Scientist: The target is a DUF5659 domain-containing protein from the Parcubacteria group.
Target sequence: MAVPTKIKLKDFFKAVQLIAVEKGITANPYKGSRGSAVCFRFFKKNEETPFYLFCYDEDLHSRVIYSDDLKKACKGLGINKKEFEGFVKKMR
Starting nanobody, numbered straight along the chain: QVQLQESGGGLVQAGGSLRLSCVASGRTYGLGFHVWFRQAPGKERKFVAAIDDDGTYYAESVKGRFTISRDNAKNTVHLQMNSLKPEDTAVYYCHSLDEVSFDSYWGKGTQVTVSS

Predicted complex (target, then binder):
């Protein structure tokens, strides 16, 4: 069951990258094997092997990110959903 | 293939203002997301402000004092910093993302020092 958040897809995509920088993580986006999938590889500073990877479906999330995909991002970033949501709110 | 160059840093008294610029050169056509970060000694880089086609974004600590803007004709992004405080002291970095290729670029940074 897909549970939406209040976070717009464009804000999610940008926030992942901004939070990663603050955590000393390189977050490299790429297009997944499915045409609508957007993926991130996370790297520790100066490492060539990613330590984490997740994808989400942008076409299905044309308005907002779903809670399960937000959880995946938070796991890789080492933060909780409230911290992510607080960052997005502070961006605005 | 894209190079970013910051300028406008320096020493200023608390309450003063500075205007930072970030000029992009090379293959700049796809650059659509521009961010200022800052880094105080011994700390990680922190988000300051960002701009894209949808609008502007600010860290809470700088809202109302800093303004990000861009001049697409000159491939330049600006950060107007007003009401500066000693806690704004940091190296300021320009960061730009090509939203089509997902390539990203960093400038070398410019020092801002705010004395009390």
């Amino acid at each position: 069951m897909a549970v939406p958040t209040k976070i717009k897809l464009k804000d999610f995509f940008k926030a992942v990258q901004l939070i990663a920088v603050e955590k000393g993580i390189t977050a490299n986006p790429y297009k997944g094997s499915r045409g609508s999938a957007v993926c991130f590889r996370f790297f520790k500073k100066n490492e060539e092997t990613p330590f984490y990877l997740f994808c989400y479906d942008e076409d299905l999330h044309s308005r907002v990110i779903y809670s399960d995909d937000l959880k995946k991002a938070c796991k890789g970033l080492g933060i909780n959903k409230k911290e992510f949501e607080g960052f997005v709110k502070k961006m605005r | 293939q894209v190079q970013l160059q910051e300028s406008g840093g320096g020493l200023v008294q608390a309450g003063g203002s500075l205007r930072l610029s970030c000029v992009a050169s090379g293959r700049t056509y796809g650059l659509g997301f521009h961010v200022w970060f800052r880094q105080a000694p011994g700390k990680e880089r922190k988000f300051v402000a960002a701009i894209d086609d949808d609008g502007t974004y600010y860290a809470e600590s700088v809202k109302g004092r800093f303004t990000i803007s861009r001049d697409n004709a000159k491939n330049t992004v600006h950060l107007q910093m007003n009401s500066l405080k000693p806690e704004d002291t940091a190296v300021y970095y320009c960061h730009s993302l090509d939203e089509v290729s997902f390539d990203s670029y960093w400038g070398k940074g410019t020092q801002v020092t705010v004395s009390s």
Everything said here about structure and binding is a reasonable guess from a structure prediction model, not a measurement.

Scientist: The first candidate changes two residues in the binder's CDR3. L97 packs against the target's F13, and F102 lies across the target's F13, P29, Y30 and K31. Would L97T/F102Y be considered an affinity-maturing change?

Colleague: No, it is predicted to erode affinity, and by a lot. The model no longer places either new side chain with confidence. Threonine is smaller and more polar than leucine, so it probably suits greasy F13 less well, but the two changes came together and neither can be blamed alone. The parent sequence stays as it was.

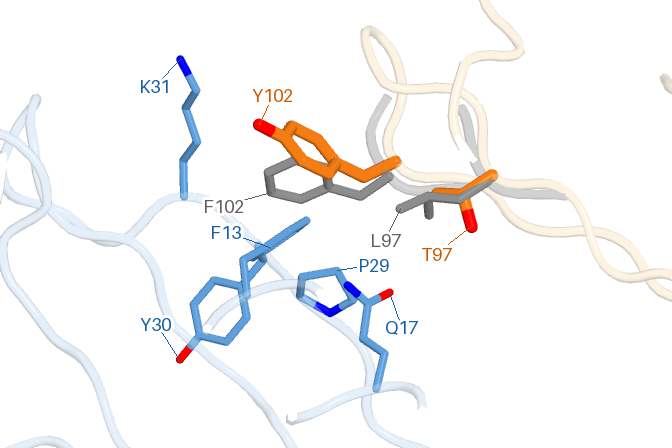
Close-up of F102Y and L97T laid onto the earlier pose, old side chains gray, new ones orange, and target residues F13, Q17, P29, Y30 and K31 blue. Here and below, any dashes link polar atoms that lie close in one sampled model; only those that persist from model to model count as bonds in the text.

Scientist: Next is Y57H/F102T. Y57, in CDR2, packs on the target's M91 and R92, while F102 still covers F13, P29, Y30 and K31. Would that make the binder better?

Colleague: Probably not; it looks far worse in the prediction. Neither H57 nor T102 gets a trustworthy position. Threonine has no aromatic ring to spread over that patch, which may be part of the problem, though H57 could contribute as well. The parent sequence is unchanged.

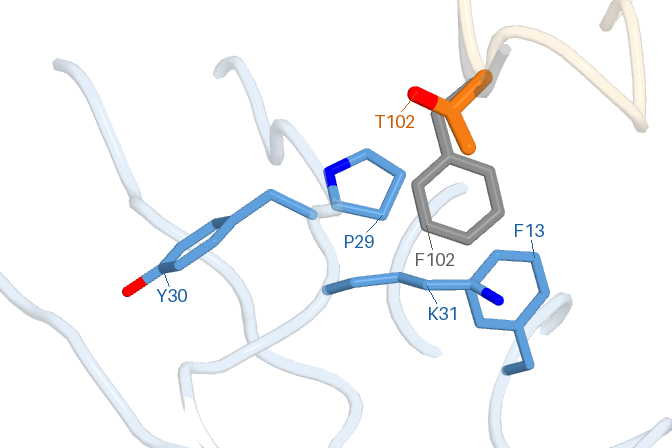
Close-up of F102T laid onto the earlier pose, with target residues F13, P29, Y30 and K31.

Scientist: Now a single change, S101T, also in CDR3. S101 makes no steady contact with the target. Does it weaken or strengthen binding?

Colleague: It strengthens it, according to the prediction, by a plain margin. T101 makes no steady target contact either, so the contacts don't explain the gain. S101T joins the parent sequence, and later candidates build on it.

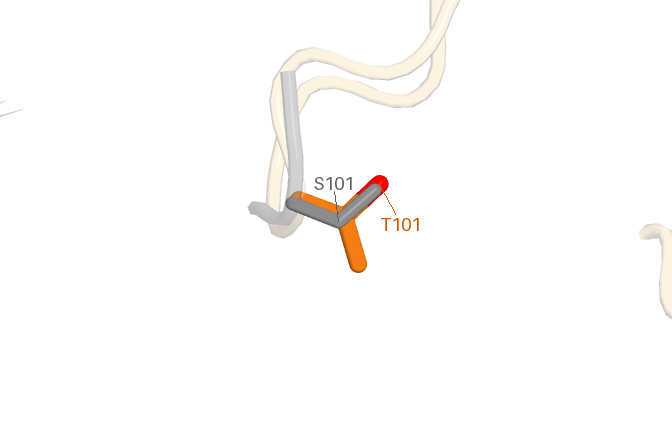
Close-up of S101T, with no target residue near enough to be drawn.

Scientist: With T101 in place, take D52R/Y57W, both in CDR2. D52 forms a salt bridge with the target's K14. Y57 packs on M91 and R92 and also hydrogen-bonds to R92. Does the pair make this binder stickier to the target?

Colleague: No, much less sticky, as modelled. Neither new residue is placed reliably. Arginine puts a positive charge where a negative one had paired with positive K14, so repulsion is a likely factor. W57 changed at the same time, so its share is unknown. The parent sequence keeps D52 and Y57.

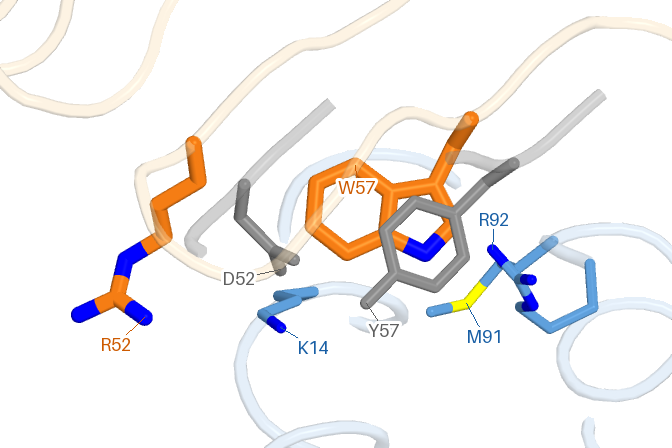
Close-up of Y57W and D52R, with target residues K14, M91 and R92.

Scientist: What about Y57N/Y58F? Y57 has the contacts just described, and its neighbor Y58 only grazes the target's K90 and M91. Would this be considered affinity-maturing?

Colleague: No, it is expected to erode affinity heavily. The model can't settle either side chain. Asparagine is smaller than tyrosine and has no ring, so it probably covers M91 and R92 poorly. F58 can't be judged separately here. The parent sequence doesn't move.

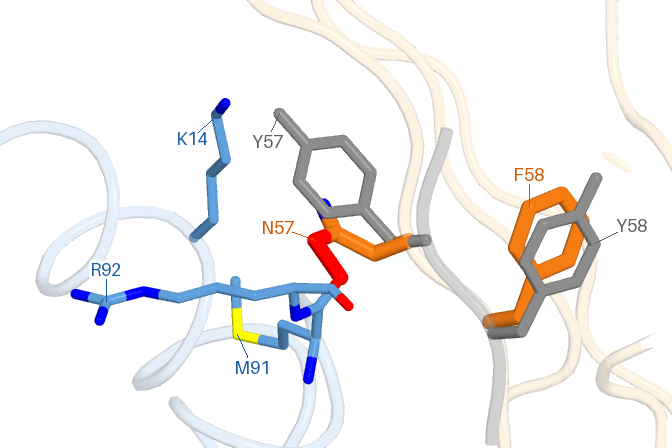
Close-up of Y57N and Y58F, with target residues K14, M91 and R92.

Scientist: Then Y57V by itself, replacing the tyrosine that packs on M91 and R92 and bonds to R92. Would it make the binder better?

Colleague: Probably not; it looks far worse in the prediction. This time only one residue differs, so the loss belongs to position 57. V57 has no dependable placement. Valine is nonpolar but small, and it lacks the hydroxyl, so it likely can't replace either kind of contact. Y57 stays in the parent sequence.

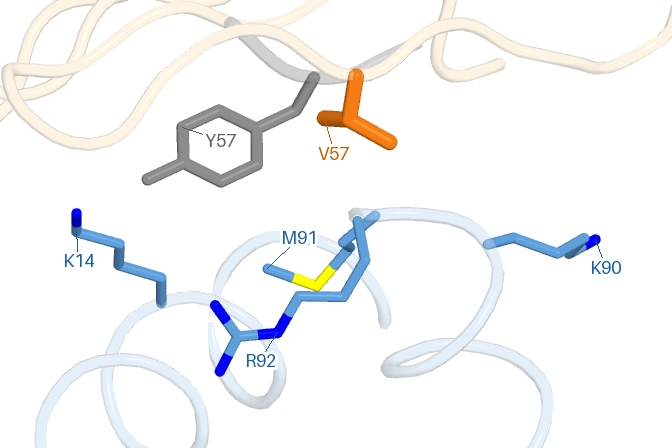
Close-up of Y57V, with target residues K14, K90, M91 and R92.

Scientist: The next candidate is D54E/Y57L. D54, in CDR2, forms a salt bridge with the target's K10, and Y57 has its usual contacts with M91 and R92. Does it weaken or strengthen binding?

Colleague: It weakens it, by a large predicted margin. L57 still packs on M91 and R92 but no longer hydrogen-bonds to R92. E54 gives up K10, pairs with R92 instead, and sits close to the target's D11, which is also negative. That like charge may hurt, but the pair doesn't separate the two effects. The parent sequence remains.

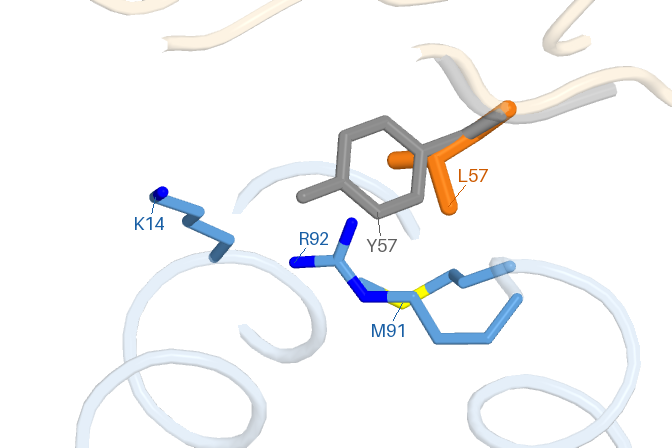
Close-up of Y57L, with target residues K14, M91 and R92.

Scientist: Consider F33S/L97T. F33, in CDR1, packs on the target's K14 and L18, and L97 packs on F13. Does this make the binder stickier?

Colleague: No, far less sticky in the model's view. Neither serine nor threonine is placed with any certainty. Both are smaller and more polar than what they replace, so lost nonpolar contact is the likely reason, with no way to divide it between them. The parent sequence is kept.

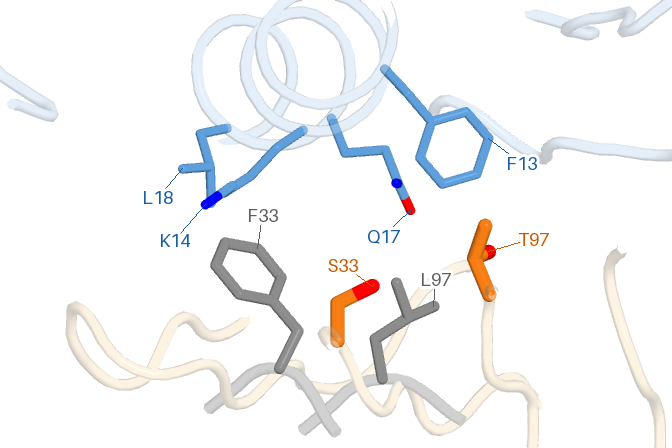
Close-up of F33S and L97T, with target residues F13, K14, Q17 and L18.

Scientist: F102G on its own removes the whole side chain that covers F13, P29, Y30 and K31. Would it be considered affinity-maturing?

Colleague: No, the prediction has it eroding affinity badly. G102 gets no confident position. Glycine has no side chain to fill the space, so the aromatic patch is probably left uncovered. As a single change, it shows that this parent sequence depends on F102, which stays.

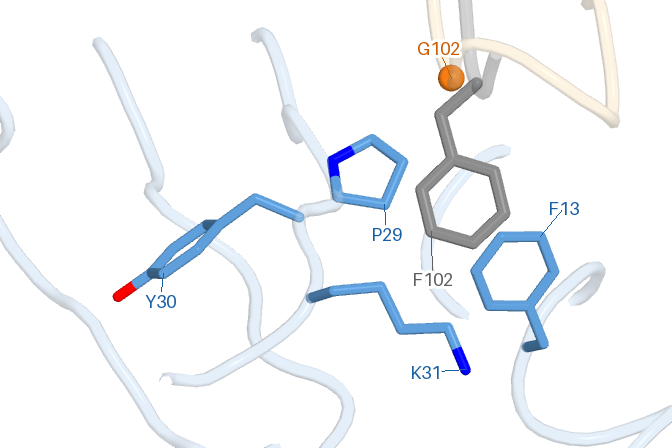
Close-up of F102G, with target residues F13, P29, Y30 and K31.

Scientist: How about D52S/L97V? D52 holds the salt bridge to the target's K14, and L97 packs on F13. Would the binder be better for it?

Colleague: Probably not; it looks much worse on the computed ranking. Neither S52 nor V97 is placed clearly. Serine is uncharged, so it can't form a salt bridge with K14, and that loss likely matters. Valine is also smaller than leucine, and its effect isn't isolated. The parent sequence holds.

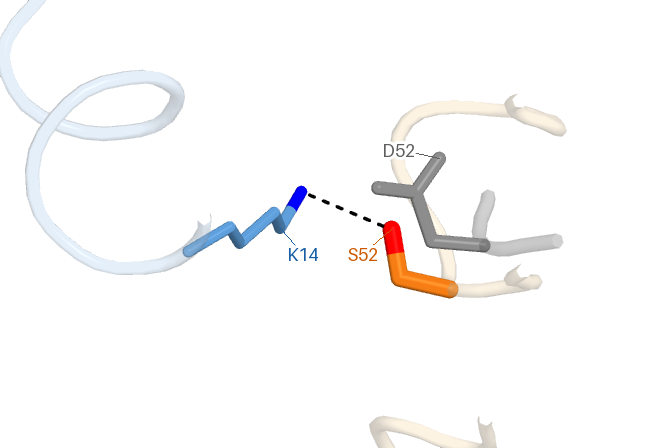
Close-up of D52S, with target residue K14.

Scientist: Here is Y57L without D54E. Y57 packs on M91 and R92 and hydrogen-bonds to R92. Does the single change weaken or strengthen binding?

Colleague: It weakens it, again by a large predicted margin. L57 isn't confidently placed this time. Leucine is nonpolar and a fair size, but it has neither ring nor hydroxyl, and those seem to be what this spot uses. So Y57L is harmful enough alone, without any help from E54. Y57 stays.

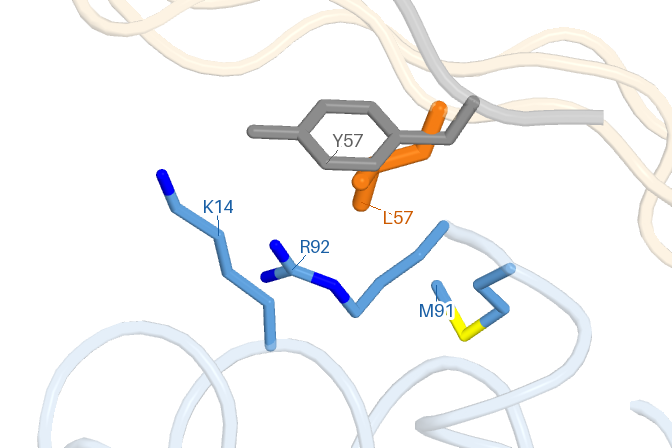
Close-up of Y57L, with target residues K14, M91 and R92.

Scientist: D52W/Y57F puts two aromatic residues in CDR2, replacing the K14 salt bridge and the tyrosine on M91 and R92. Does it make the binder stickier?

Colleague: No, the model expects it to be far less sticky. The binder shifts on the target. W52 packs on K14, L18 and M91, and F57 moves to L18 and F87. Some contacts appear elsewhere, but V35 and F37 both lose L18, and F37 also loses V21. Tryptophan can't replace the charge pairing with K14, which may explain part of the loss. The parent sequence stands.

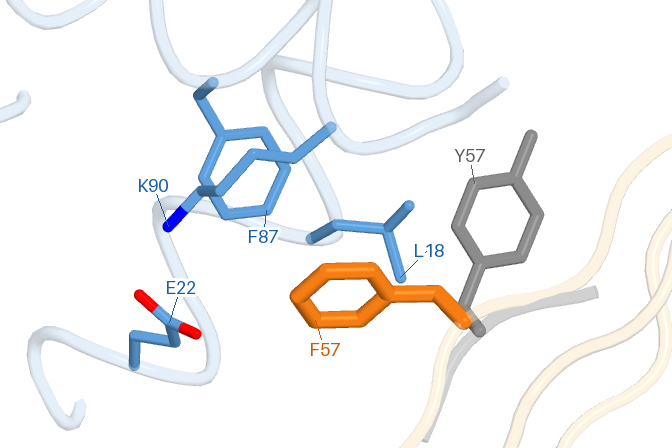
Close-up of Y57F, the old binder laid onto the new pose, with target residues L18, E22, F87 and K90.

Scientist: Now F102G/D103F. F102 covers F13, P29, Y30 and K31, while its neighbor D103 has no steady target contact. Would the pair be considered affinity-maturing?

Colleague: Yes, it is predicted to mature affinity, by a plain margin. The pose shifts, and F103 now packs on P29, Y30 and K31, while G102 makes only slight contact. E99 gains a salt bridge with the target's K14, and L97 reaches K14 as well. In exchange, K46 and F47 lose contacts with E22, and Y57 no longer packs on M91. F102G alone looked poor, so the likely reason is that the phenylalanine at 103 takes over the aromatic role. The new parent sequence carries S101T, F102G and D103F.

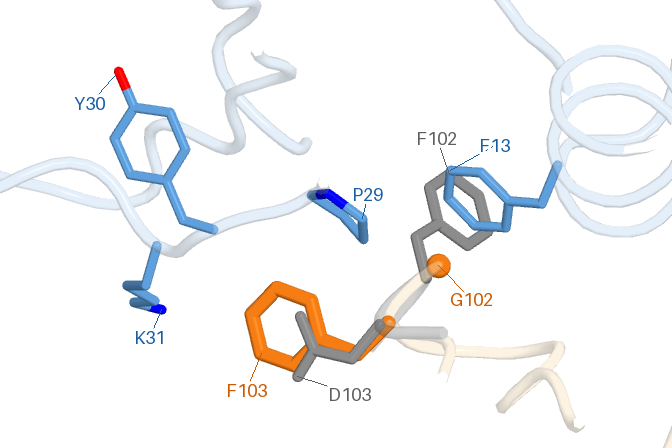
Close-up of F102G and D103F, the old binder laid onto the new pose, with target residues F13, P29, Y30 and K31.

Scientist: In this new parent sequence, H95 in CDR3 packs on the target's Q17. Would H95S make the binder better?

Colleague: Probably not; it looks about the same in the prediction. S95 hydrogen-bonds to Q17 instead of packing on it. Y57 regains M91, but F103 loses its contact with Y30. A small polar residue can apparently also satisfy polar Q17, so the exchange may simply balance out. With no clear gain, H95 is retained.

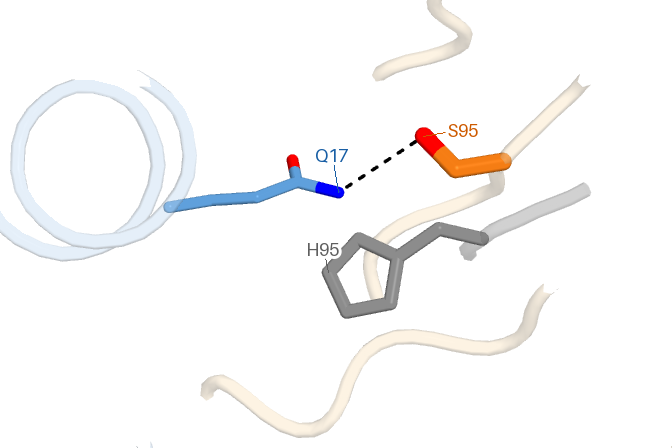
Close-up of H95S, with target residue Q17.

Scientist: G32F changes a CDR1 glycine that has no steady target contact. Does it weaken or strengthen binding?

Colleague: It weakens it, by a plain predicted margin. F32 doesn't make steady contact with the target either, so the contacts give no reason for the drop. The parent sequence keeps G32.

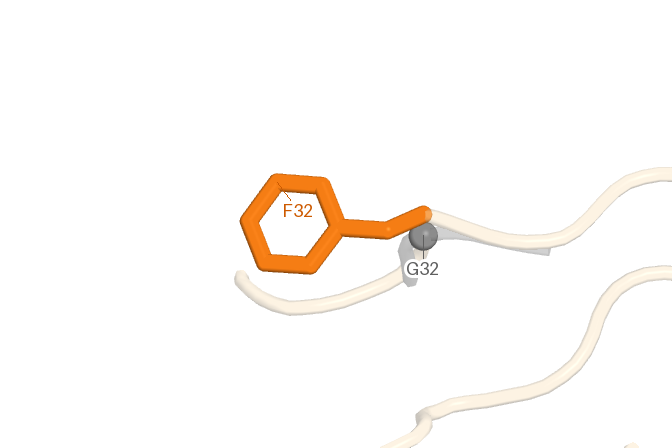
Close-up of G32F, with no target residue near enough to be drawn.

Scientist: And F103Q? F103 is the residue now packed on P29, Y30 and K31. Does glutamine there make the binder stickier?

Colleague: No, much less sticky, by the model's estimate. Q103 only brushes P29, although Y57 picks up a contact with R92. Glutamine is polar and not aromatic, so it probably can't cover the patch as phenylalanine does. F103 stays in the parent sequence.

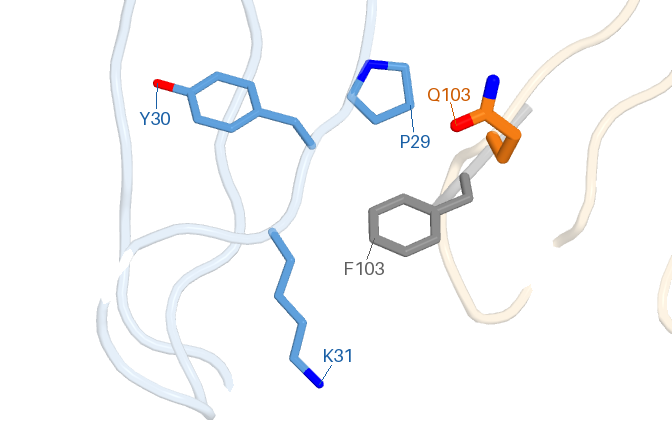
Close-up of F103Q, with target residues P29, Y30 and K31.

Scientist: What of Y57L/L97I? In this pose Y57 hardly meets M91, while L97 packs on F13 and K14. Would that be considered affinity-maturing?

Colleague: No, it is predicted to erode affinity severely. Neither residue is placed confidently. Isoleucine is as nonpolar as leucine but shaped differently, so the fit against F13 may suffer. L57 could equally be responsible. The parent sequence is unchanged.

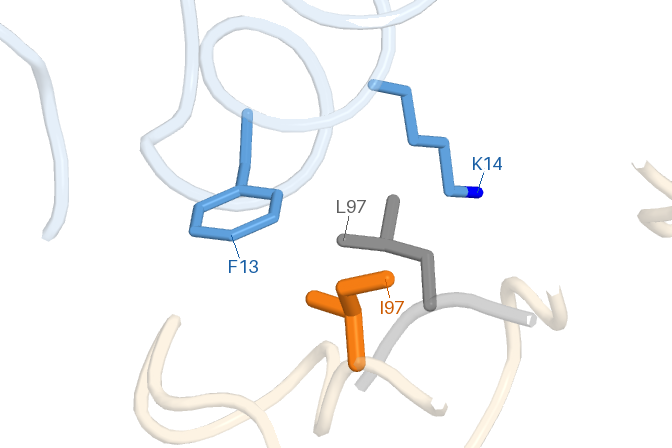
Close-up of L97I, with target residues F13 and K14.

Scientist: Which design is the overall best, then?

Colleague: The parent sequence with S101T, F102G and D103F. It is predicted to be far better than the start, and its modelled interface is moderately confident.
Final nanobody: QVQLQESGGGLVQAGGSLRLSCVASGRTYGLGFHVWFRQAPGKERKFVAAIDDDGTYYAESVKGRFTISRDNAKNTVHLQMNSLKPEDTAVYYCHSLDEVTGFSYWGKGTQVTVSS

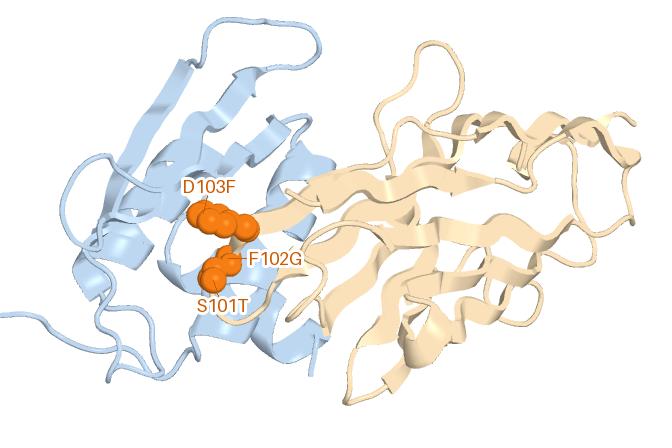
The whole final complex, target pale blue and binder pale orange, with the side chains that differ from the start as orange spheres.

Scientist: What does this target want from a binder?

Colleague: The predictions favor a nonpolar core with charge beside it. F33, V35, F37 and F47 pack on the target's L18, and F37, R45 and W106 on V21. Of these, only F33 was changed, and only alongside L97.

At 97, leucine on F13 is the safest choice. Threonine, valine and isoleucine all appeared in losing candidates, though never alone.

The patch of P29, Y30 and K31 wants one well-placed phenylalanine. It can come from 102 or, with glycine at 102, from 103. Avoid emptying 102 without filling 103, and avoid glutamine at 103.

K14 favors a negative partner: D52, joined by E99 in the final pose. Arginine, serine and tryptophan at 52 all came with large predicted losses, but always beside another change.

Keep Y57. Valine and leucine each failed alone in the earlier pose. In the final pose it touches little, and its role there is less certain.

Q17 seems tolerant, accepting histidine or serine at 95. Avoid phenylalanine at 32, and keep threonine at 101, even though the contacts explain neither.